A lone arginine stood out among the largely nonpolar residues of the site on mobile mystery protein A, from Longimicrobium sp. The binder was a 64-residue minibinder that met this mostly helical surface with two helices of its own. All structures and binding effects described here were computed, and none was measured.

Target sequence: MLKTNLMTSLAGQQTERRFSALREQAGLLATPKGGWIRLLRTSLGMRQQDLGARLGITAQAAGQLEQREMDEAVTLKALRQAADALGADLHYVLVPRQPLVATVEDRISRAARHLARQVDHTMRLENQATGDAASQMRIRHIEEQLRLTPSLVWTLPDDL

Starting binder: NEKELQKVIKKILKASSRISKIKRKIKKSDSKREKRRYKRELKRAKRRYKRLLKEYVKVEEALQ

A model of the two together, with the target as the first chain:
């Protein structure tokens, strides 16, 4: 659950800076054609049988491991074992496509506008006056309340 | 107070989610008897949603 302190805290700012740096380097994180295992193996001059010997498997099984990586059907454990056999460490990351604050604020804004429209409609059906200024103030007020408990906006469908 | 507004917002969001869930159940149901039951549930859920919107207006006015 994201708390409001993510948006203003030192730890939250460091988290955003880490993800920003990773996004800037995203091209380097892309899996190469043929996968990382094959890239490392061939760069070291190893045949599949050499990798297989180091893993305790056949050359054919080593080739299947490389194929499973390309098919995204390999486990993190299998990748780590292959990395160890190749003298490498496995690191993985989940990189948000946009800043986390922006993602949360976008959902808050959509939820607040949706709710404000429902309130405005309800007031009109009861012959109560509404105006653009009142509607905008209502949106901002709801946004403020949602920022205090951001988890509430995740109860809504994505297509609001 | 502002905690009252927060509680009403939470109730409205949950009621909206419940309405969406009931609509999906009606769409997926193969039974005429089940569809009638879900349609009655939907009607009740919509009435609750409208009452909560009115509650929001009252709580909002009290904060002014």
């Amino acid at each position: 659950m994201l708390k409001t302190n993510l948006m203003t805290s030192l730890a939250g700012q460091q988290t955003e800076r880490r993800f920003s740096a990773l996004r800037e380097q995203a091209g380097l994180l892309a899996t190469p054609k043929g996968g990382w295992i094959r890239l490392l193996r061939t760069s070291l001059g190893m045949r599949q049988q050499d990798l297989g010997a180091r893993l305790g498997i056949t050359a054919q099984a080593a080739g299947q491991l490389e194929q499973r990586e390309m098919d995204e059907a390999v486990t993190l454990k299998a990748l780590r074992q292959a990395a160890d056999a190749l003298g490498a460490d496995l690191h993985y990351v989940l990189v948000p496509r946009q800043p986390l604050v922006a993602t949360v604020e976008d959902r808050i804004s959509r939820a607040a506008r949706h709710l404000a429209r429902q309130v405005d409609h309800t007031m009109r059906l009861e012959n109560q006056a509404t105006g653009d200024a009142a509607s905008q103030m209502r949106i901002r007020h709801i946004e403020e309340q949602l920022r205090l408990t951001p988890s509430l906006v995740w109860t809504l469908p994505d297509d609001l | 107070n502002e905690k009252e507004l927060q509680k009403v917002i939470k109730k409205i969001l949950k009621a909206s989610s419940r309405i969406s869930k009931i609509k999906r159940k009606i769409k997926k149901s193969d039974s005429k008897r089940e569809k009638r039951r879900y349609k009655r549930e939907l009607k009740r859920a919509k009435r609750r949603y409208k009452r909560l919107l009115k509650e929001y207006v009252k709580v909002e006015e009290a904060l002014q």

Residues numbered above 100 belong to the target, and all others to the binder. At the start, the binder's first helix laid Ile9, Ile12 and Leu13 across a surface including Leu115, Ile142, Leu152 and Leu156. Its second helix set Leu53, Tyr56 and Val57 against Gln118, Val119 and their neighbours, and Glu60 paired with the arginine, Arg138. Each round edited the best design so far, called the incumbent.

## Round 1

The predicted outcome of Glu2Lys, Tyr49Phe and Leu53Trp was no real change in binding. The pose shifted, and Trp53 reached Val119, Arg138 and Ile142 while Tyr56 lost the first two, suggesting that one aromatic ring had merely displaced another. Phe49 settled against Gln118 and Val119, and Lys2 made no lasting contact.

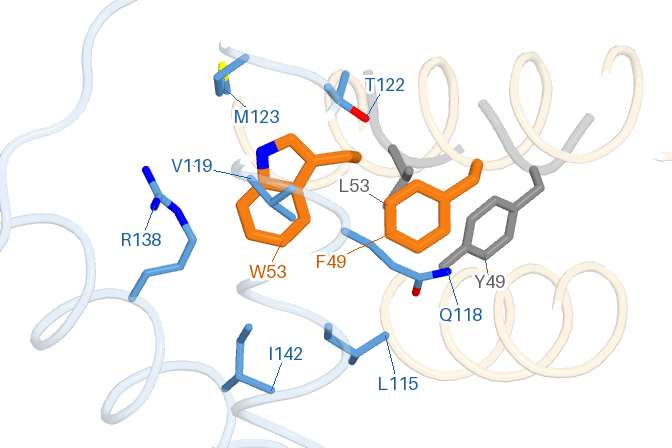
Leu53Trp and Tyr49Phe near Gln118, Val119 and Arg138, with old side chains gray, new ones orange and target residues blue. Each close-up shows one of several predicted models, with close polar atoms joined by dashes; the discussion ignores those that don't recur across predictions.

## Round 2

For the Ser17Glu variant, computed affinity held steady. The longer side chain, on the first helix, rested against Thr155 where serine had only grazed it, to no evident benefit.

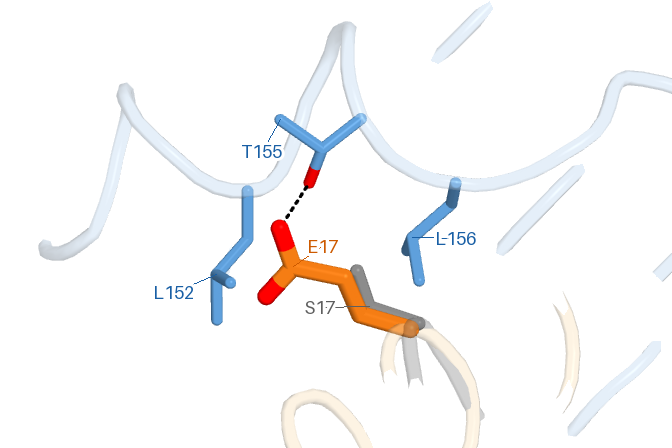
Ser17Glu near Thr155, with the old binder laid onto the new pose.

## Round 3

The variant with Ile12Leu, Leu53Phe and Glu60Ala was predicted to bind less strongly than the incumbent. Alanine could not keep the salt bridge to Arg138, and Leu12 nearly lost Leu115. In a shifted pose, Phe53 took over Val119 and Arg138 from Tyr56. Any of these changes could have contributed.

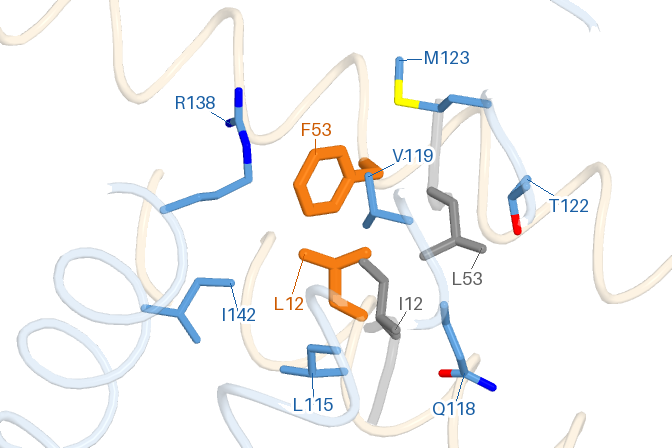
Leu53Phe and Ile12Leu near Leu115, Val119 and Arg138.

## Round 4

With Leu13Asn and Glu60Met, the binder's modelled hold was weaker. It adopted a different pose, with Asn13 hydrogen-bonded to Thr155 and Met60 against Ile142 and Gln145. These contacts apparently did not replace leucine's packing on Leu152 and Leu156 together with the Arg138 salt bridge.

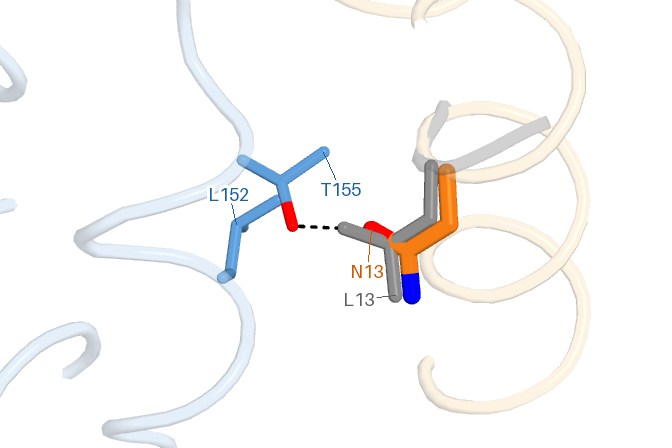
Leu13Asn near Leu152 and Thr155, with the old binder laid onto the new pose.

## Round 5

Under Leu5Asn and Val57Tyr, predicted binding deteriorated. Asn5 gained a hydrogen bond to His141, and Tyr57 added Val119 to valine's contact with Met123, so the contacts left the decline unexplained.

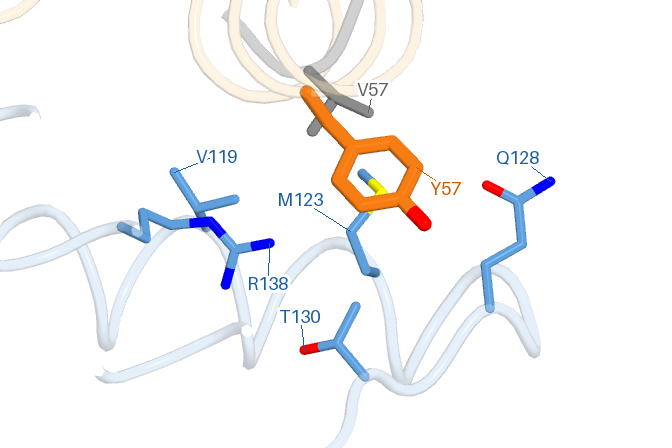
Val57Tyr near Val119 and Met123.

## Round 6

The computed verdict on Leu5His, Glu60Asp and Leu63Phe was reduced binding. His5 and Phe63 both leaned on His141, but Asp60 scarcely reached Arg138. Aspartate keeps glutamate's charge on a chain one carbon shorter, and the broken salt bridge suggested that reach mattered here.

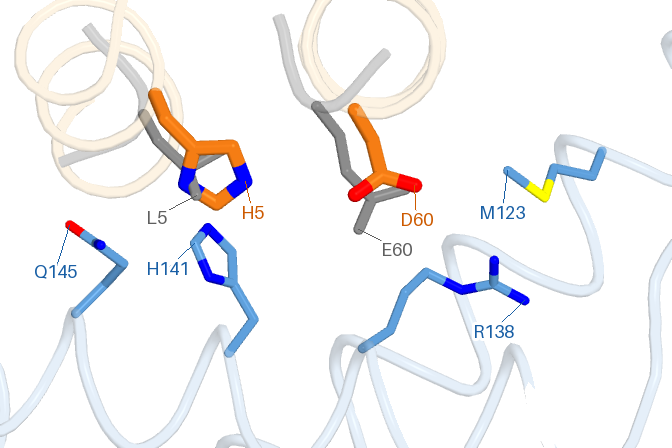
Glu60Asp and Leu5His near Arg138 and His141.

## Round 7

The predicted outcome of Lys10Glu was a gain in binding, and the edit was carried forward. Both side chains lay against Leu152, while Ser17 acquired a hydrogen bond to the backbone of Thr155. Reversing a charge on this lysine-rich helix may have helped, although no new salt bridge accounted for the gain.

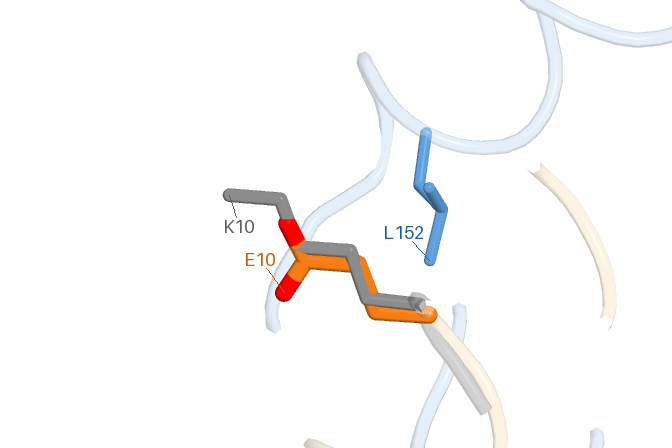
Lys10Glu beside Leu152.

## Round 8

For the variant with Leu53Met and Tyr56Phe, modelled affinity declined. Met53 added Val119 to its partners, and Phe56 kept all those of tyrosine. Further along the helix, Glu61 lost a hydrogen bond to Gln128, but the contacts offered no clear cause.

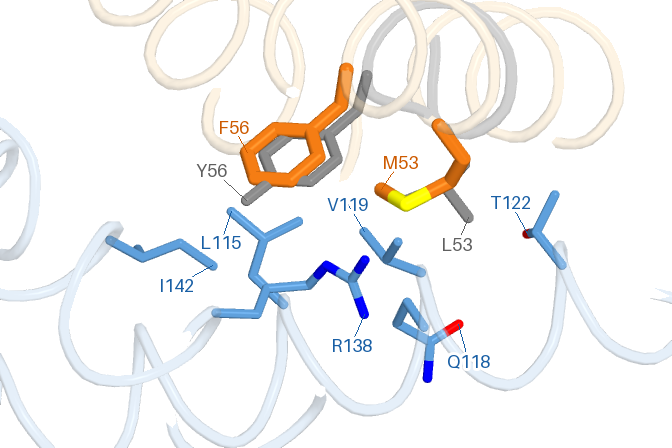
Leu53Met and Tyr56Phe near Gln118, Val119 and Ile142.

## Round 9

The variant with Leu13Ile and Ser16Leu was predicted to bind more strongly, and it became the incumbent. Ile13 retained Leu152 and Leu156 and also reached Leu146. One helical turn away, Leu16 covered Leu156 where serine had made no stable contact. Fuller burial of this leucine cluster plausibly explained the gain, though neither edit was tested alone.

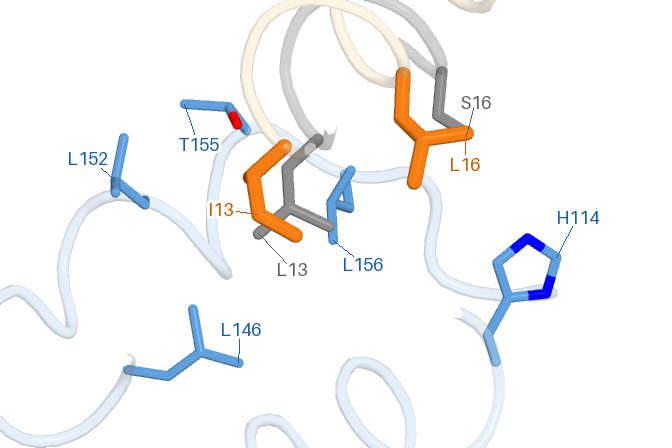
Leu13Ile and Ser16Leu near Leu146, Leu152 and Leu156.

## Round 10

With Glu2Ala and Ile13Asn, the computed hold was far weaker. Asn13 kept only Leu156, giving up Leu146 and Leu152, and Ala2 lost a hydrogen bond that glutamate had by then formed with His141. As in round 4, a polar amide seemed ill suited to the leucine cluster.

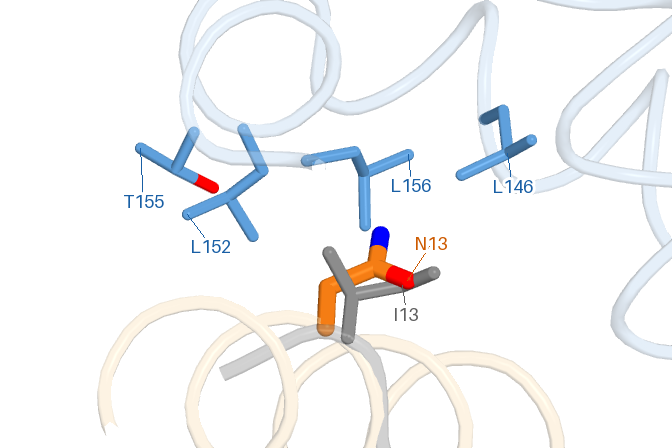
Ile13Asn near Leu146, Leu152 and Leu156.

## Round 11

Under Gln6Tyr and Tyr56Glu, predicted binding deteriorated sharply. Tyr6 extended glutamine's contact with Gln145 to His141 and Glu144, hydrogen-bonding to the latter. Glu56, however, retained only Val119 and left Arg138 and Ile142. Despite the nearby arginine, a charge was probably a poor substitute for nonpolar packing.

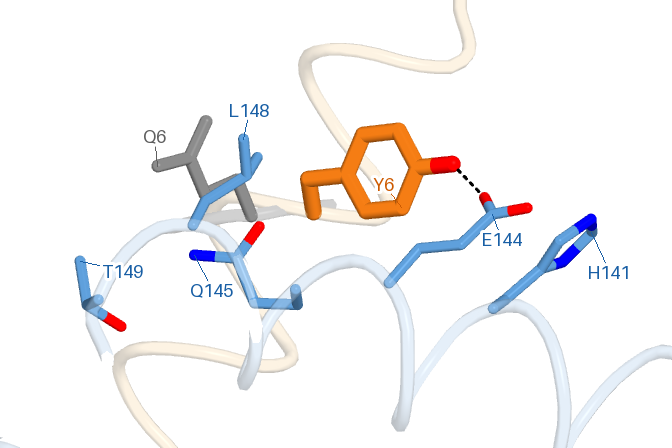
Gln6Tyr near His141, Glu144 and Gln145.

## Round 12

The modelled verdict on Glu2Asp, Leu53Gly and Glu61Ala was reduced binding. Glycine, which lacks a side chain and tends to destabilise helices, gave up most of leucine's packing against Gln118 and Thr122. The other edits removed hydrogen bonds to His141 and Gln128, so the cost could not be apportioned.

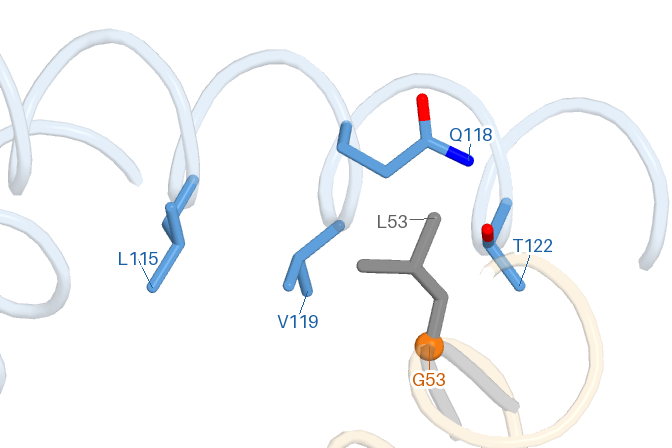
Leu53Gly near Gln118 and Thr122.

## Round 13

The predicted outcome of Tyr56Lys was a large loss of binding. No reliable pose emerged, so its contacts were unknown. Tyrosine had lain against Val119, Ile142 and Arg138, where lysine would presumably face both partial burial and repulsion from a like charge.

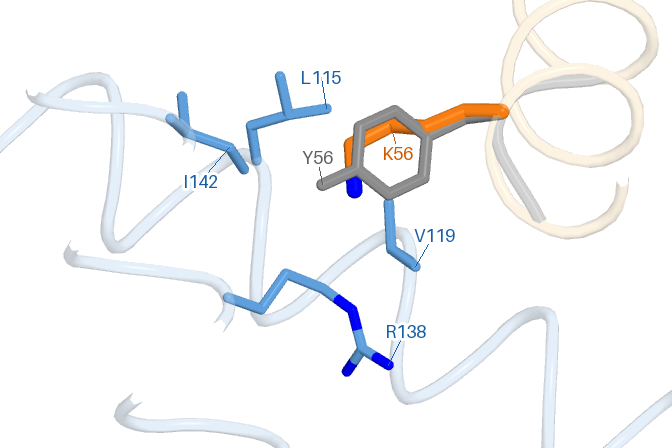
Tyr56Lys near Val119, Arg138 and Ile142, with the variant laid onto the earlier design's pose.

## Round 14

For the variant with Ile13Tyr, Lys14Met and Leu53Arg, computed affinity fell steeply. Tyr13 stretched to Leu115 and hydrogen-bonded to the backbone of Ala111, but positions 13 and 14 both lost Leu152. Arg53 hydrogen-bonded to Thr122. The ring may have been too bulky for the cluster, or the new charge too costly to bury.

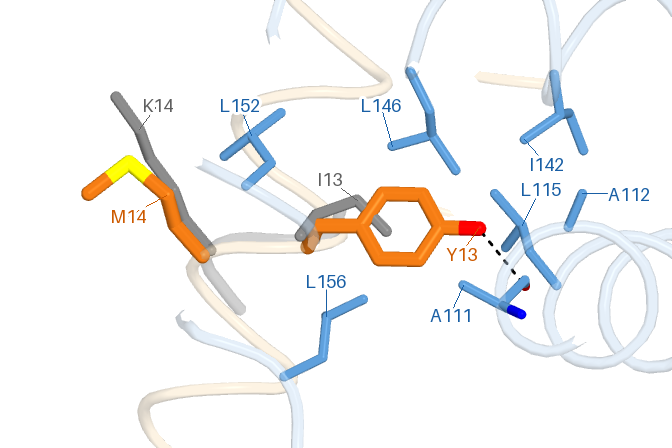
Ile13Tyr and Lys14Met near Ala111, Leu115 and Leu152.

## Round 15

The variant with Ser17Trp and Tyr56Trp was predicted to bind far less strongly than the incumbent. Trp17 still touched Thr155 but lost serine's hydrogen bond to its backbone, and Glu10 left Leu152. Trp56 kept tyrosine's partners, so crowding by the larger rings could only be conjectured.

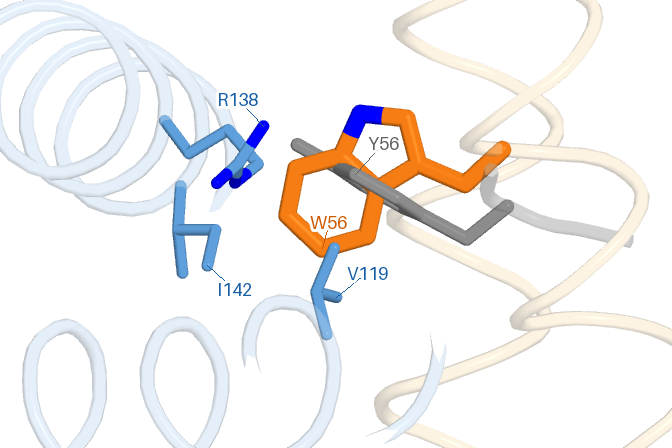
Tyr56Trp near Val119, Arg138 and Ile142.

## Round 16

With Glu10Arg and Leu16Ala, the modelled hold was weaker. Arg10 exchanged Leu152 for a hydrogen bond to Gln145, Ala16 only brushed Leu156, and Ile13 lost that residue too. Restoring a positive charge and uncovering the cluster probably eroded the gains of rounds 7 and 9.

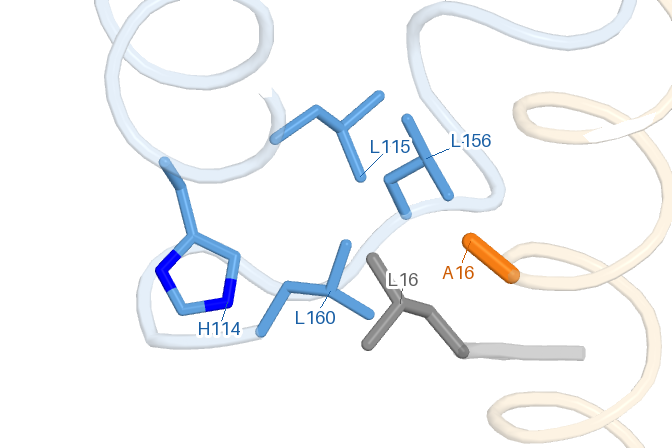
Leu16Ala near Leu115, Leu156 and Leu160.

## Round 17

Under Ile9Val, Ser20Phe and Tyr56Leu, predicted binding improved, and all three edits were kept. Val9 added Leu146 to Ile142 and Gln145, while Phe20 extended serine's contact with Pro157 to Leu160, carrying nonpolar packing onto the target's terminal loop. The smaller Leu56 retained Arg138 and Ile142 and ceded Val119 to Leu53. The fit plausibly improved along both helices, but no edit could be credited alone.

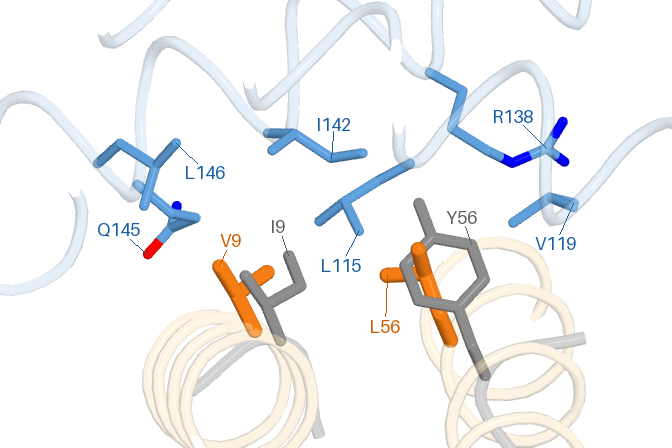
Ile9Val and Tyr56Leu near Arg138, Ile142 and Leu146.

## Round 18

The computed verdict on Leu5Ser and Leu53Phe was essentially unchanged binding. Ser5 traded packing against His141 and Gln145 for a hydrogen bond to His141. Phe53 added Thr122, but Lys54 lost its packing there and Ile13 left Leu156, so gains and losses may have cancelled.

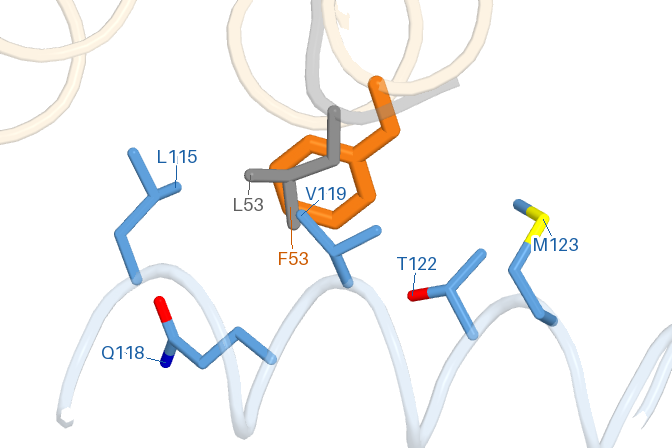
Leu53Phe near Gln118, Val119 and Thr122.

## Round 19

The predicted outcome of Glu2Gln was no real change in binding. In this design, either side chain merely grazed Gln145 from the tip of the first helix, so the charge apparently mattered little.

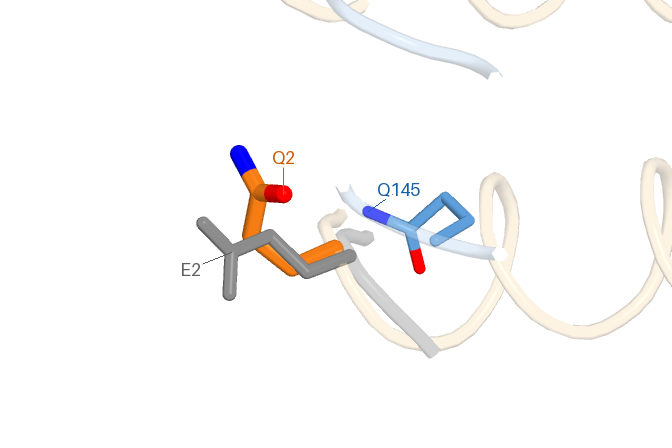
Glu2Gln near Gln145.

## The final design and the site's preferences

The best design was that of round 17, which carried Ile9Val, Lys10Glu, Leu13Ile, Ser16Leu, Ser20Phe and Tyr56Leu. It was predicted to bind far more strongly than the starting binder, with a confidently modelled interface.

Final binder: NEKELQKVVEKIIKALSRIFKIKRKIKKSDSKREKRRYKRELKRAKRRYKRLLKELVKVEEALQ

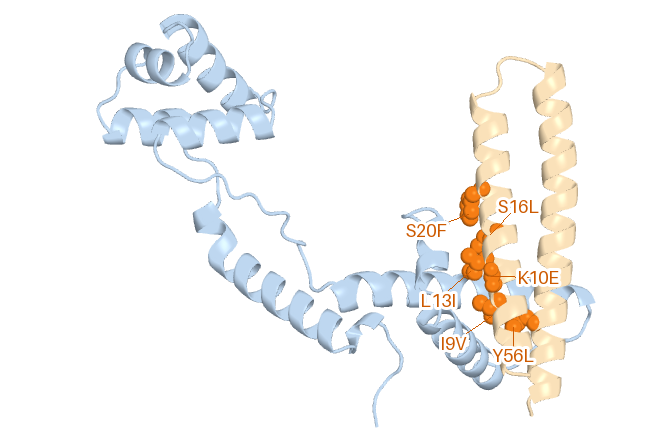
The final complex, with the target pale blue, the binder pale orange and side chains that differ from the start as orange spheres.

On the first helix, the predictions favoured a continuous nonpolar face: compact branched side chains at 9, 12 and 13 against Leu115, Ile142, Leu146 and Leu152, leucine at 16 over Leu156, and phenylalanine at 20 against Pro157 and Leu160. Glutamate was preferred to lysine at 10, and serine at 17 supplied a hydrogen bond to the backbone of Thr155.

On the second helix, they favoured leucine or a tolerated aromatic at 53, an uncharged, moderately sized residue such as leucine at 56, and valine at 57 against Met123. The best design also kept salt bridges from Lys54 to Glu126 and from Glu60 to Arg138, and every variant replacing Glu60 fared worse.

The predictions argued most directly against lysine at 56. From combined edits, they also cautioned against glutamate or tryptophan there, asparagine or tyrosine at 13, and glycine or arginine at 53. Added hydrogen bonds did not appear to make up for lost nonpolar packing.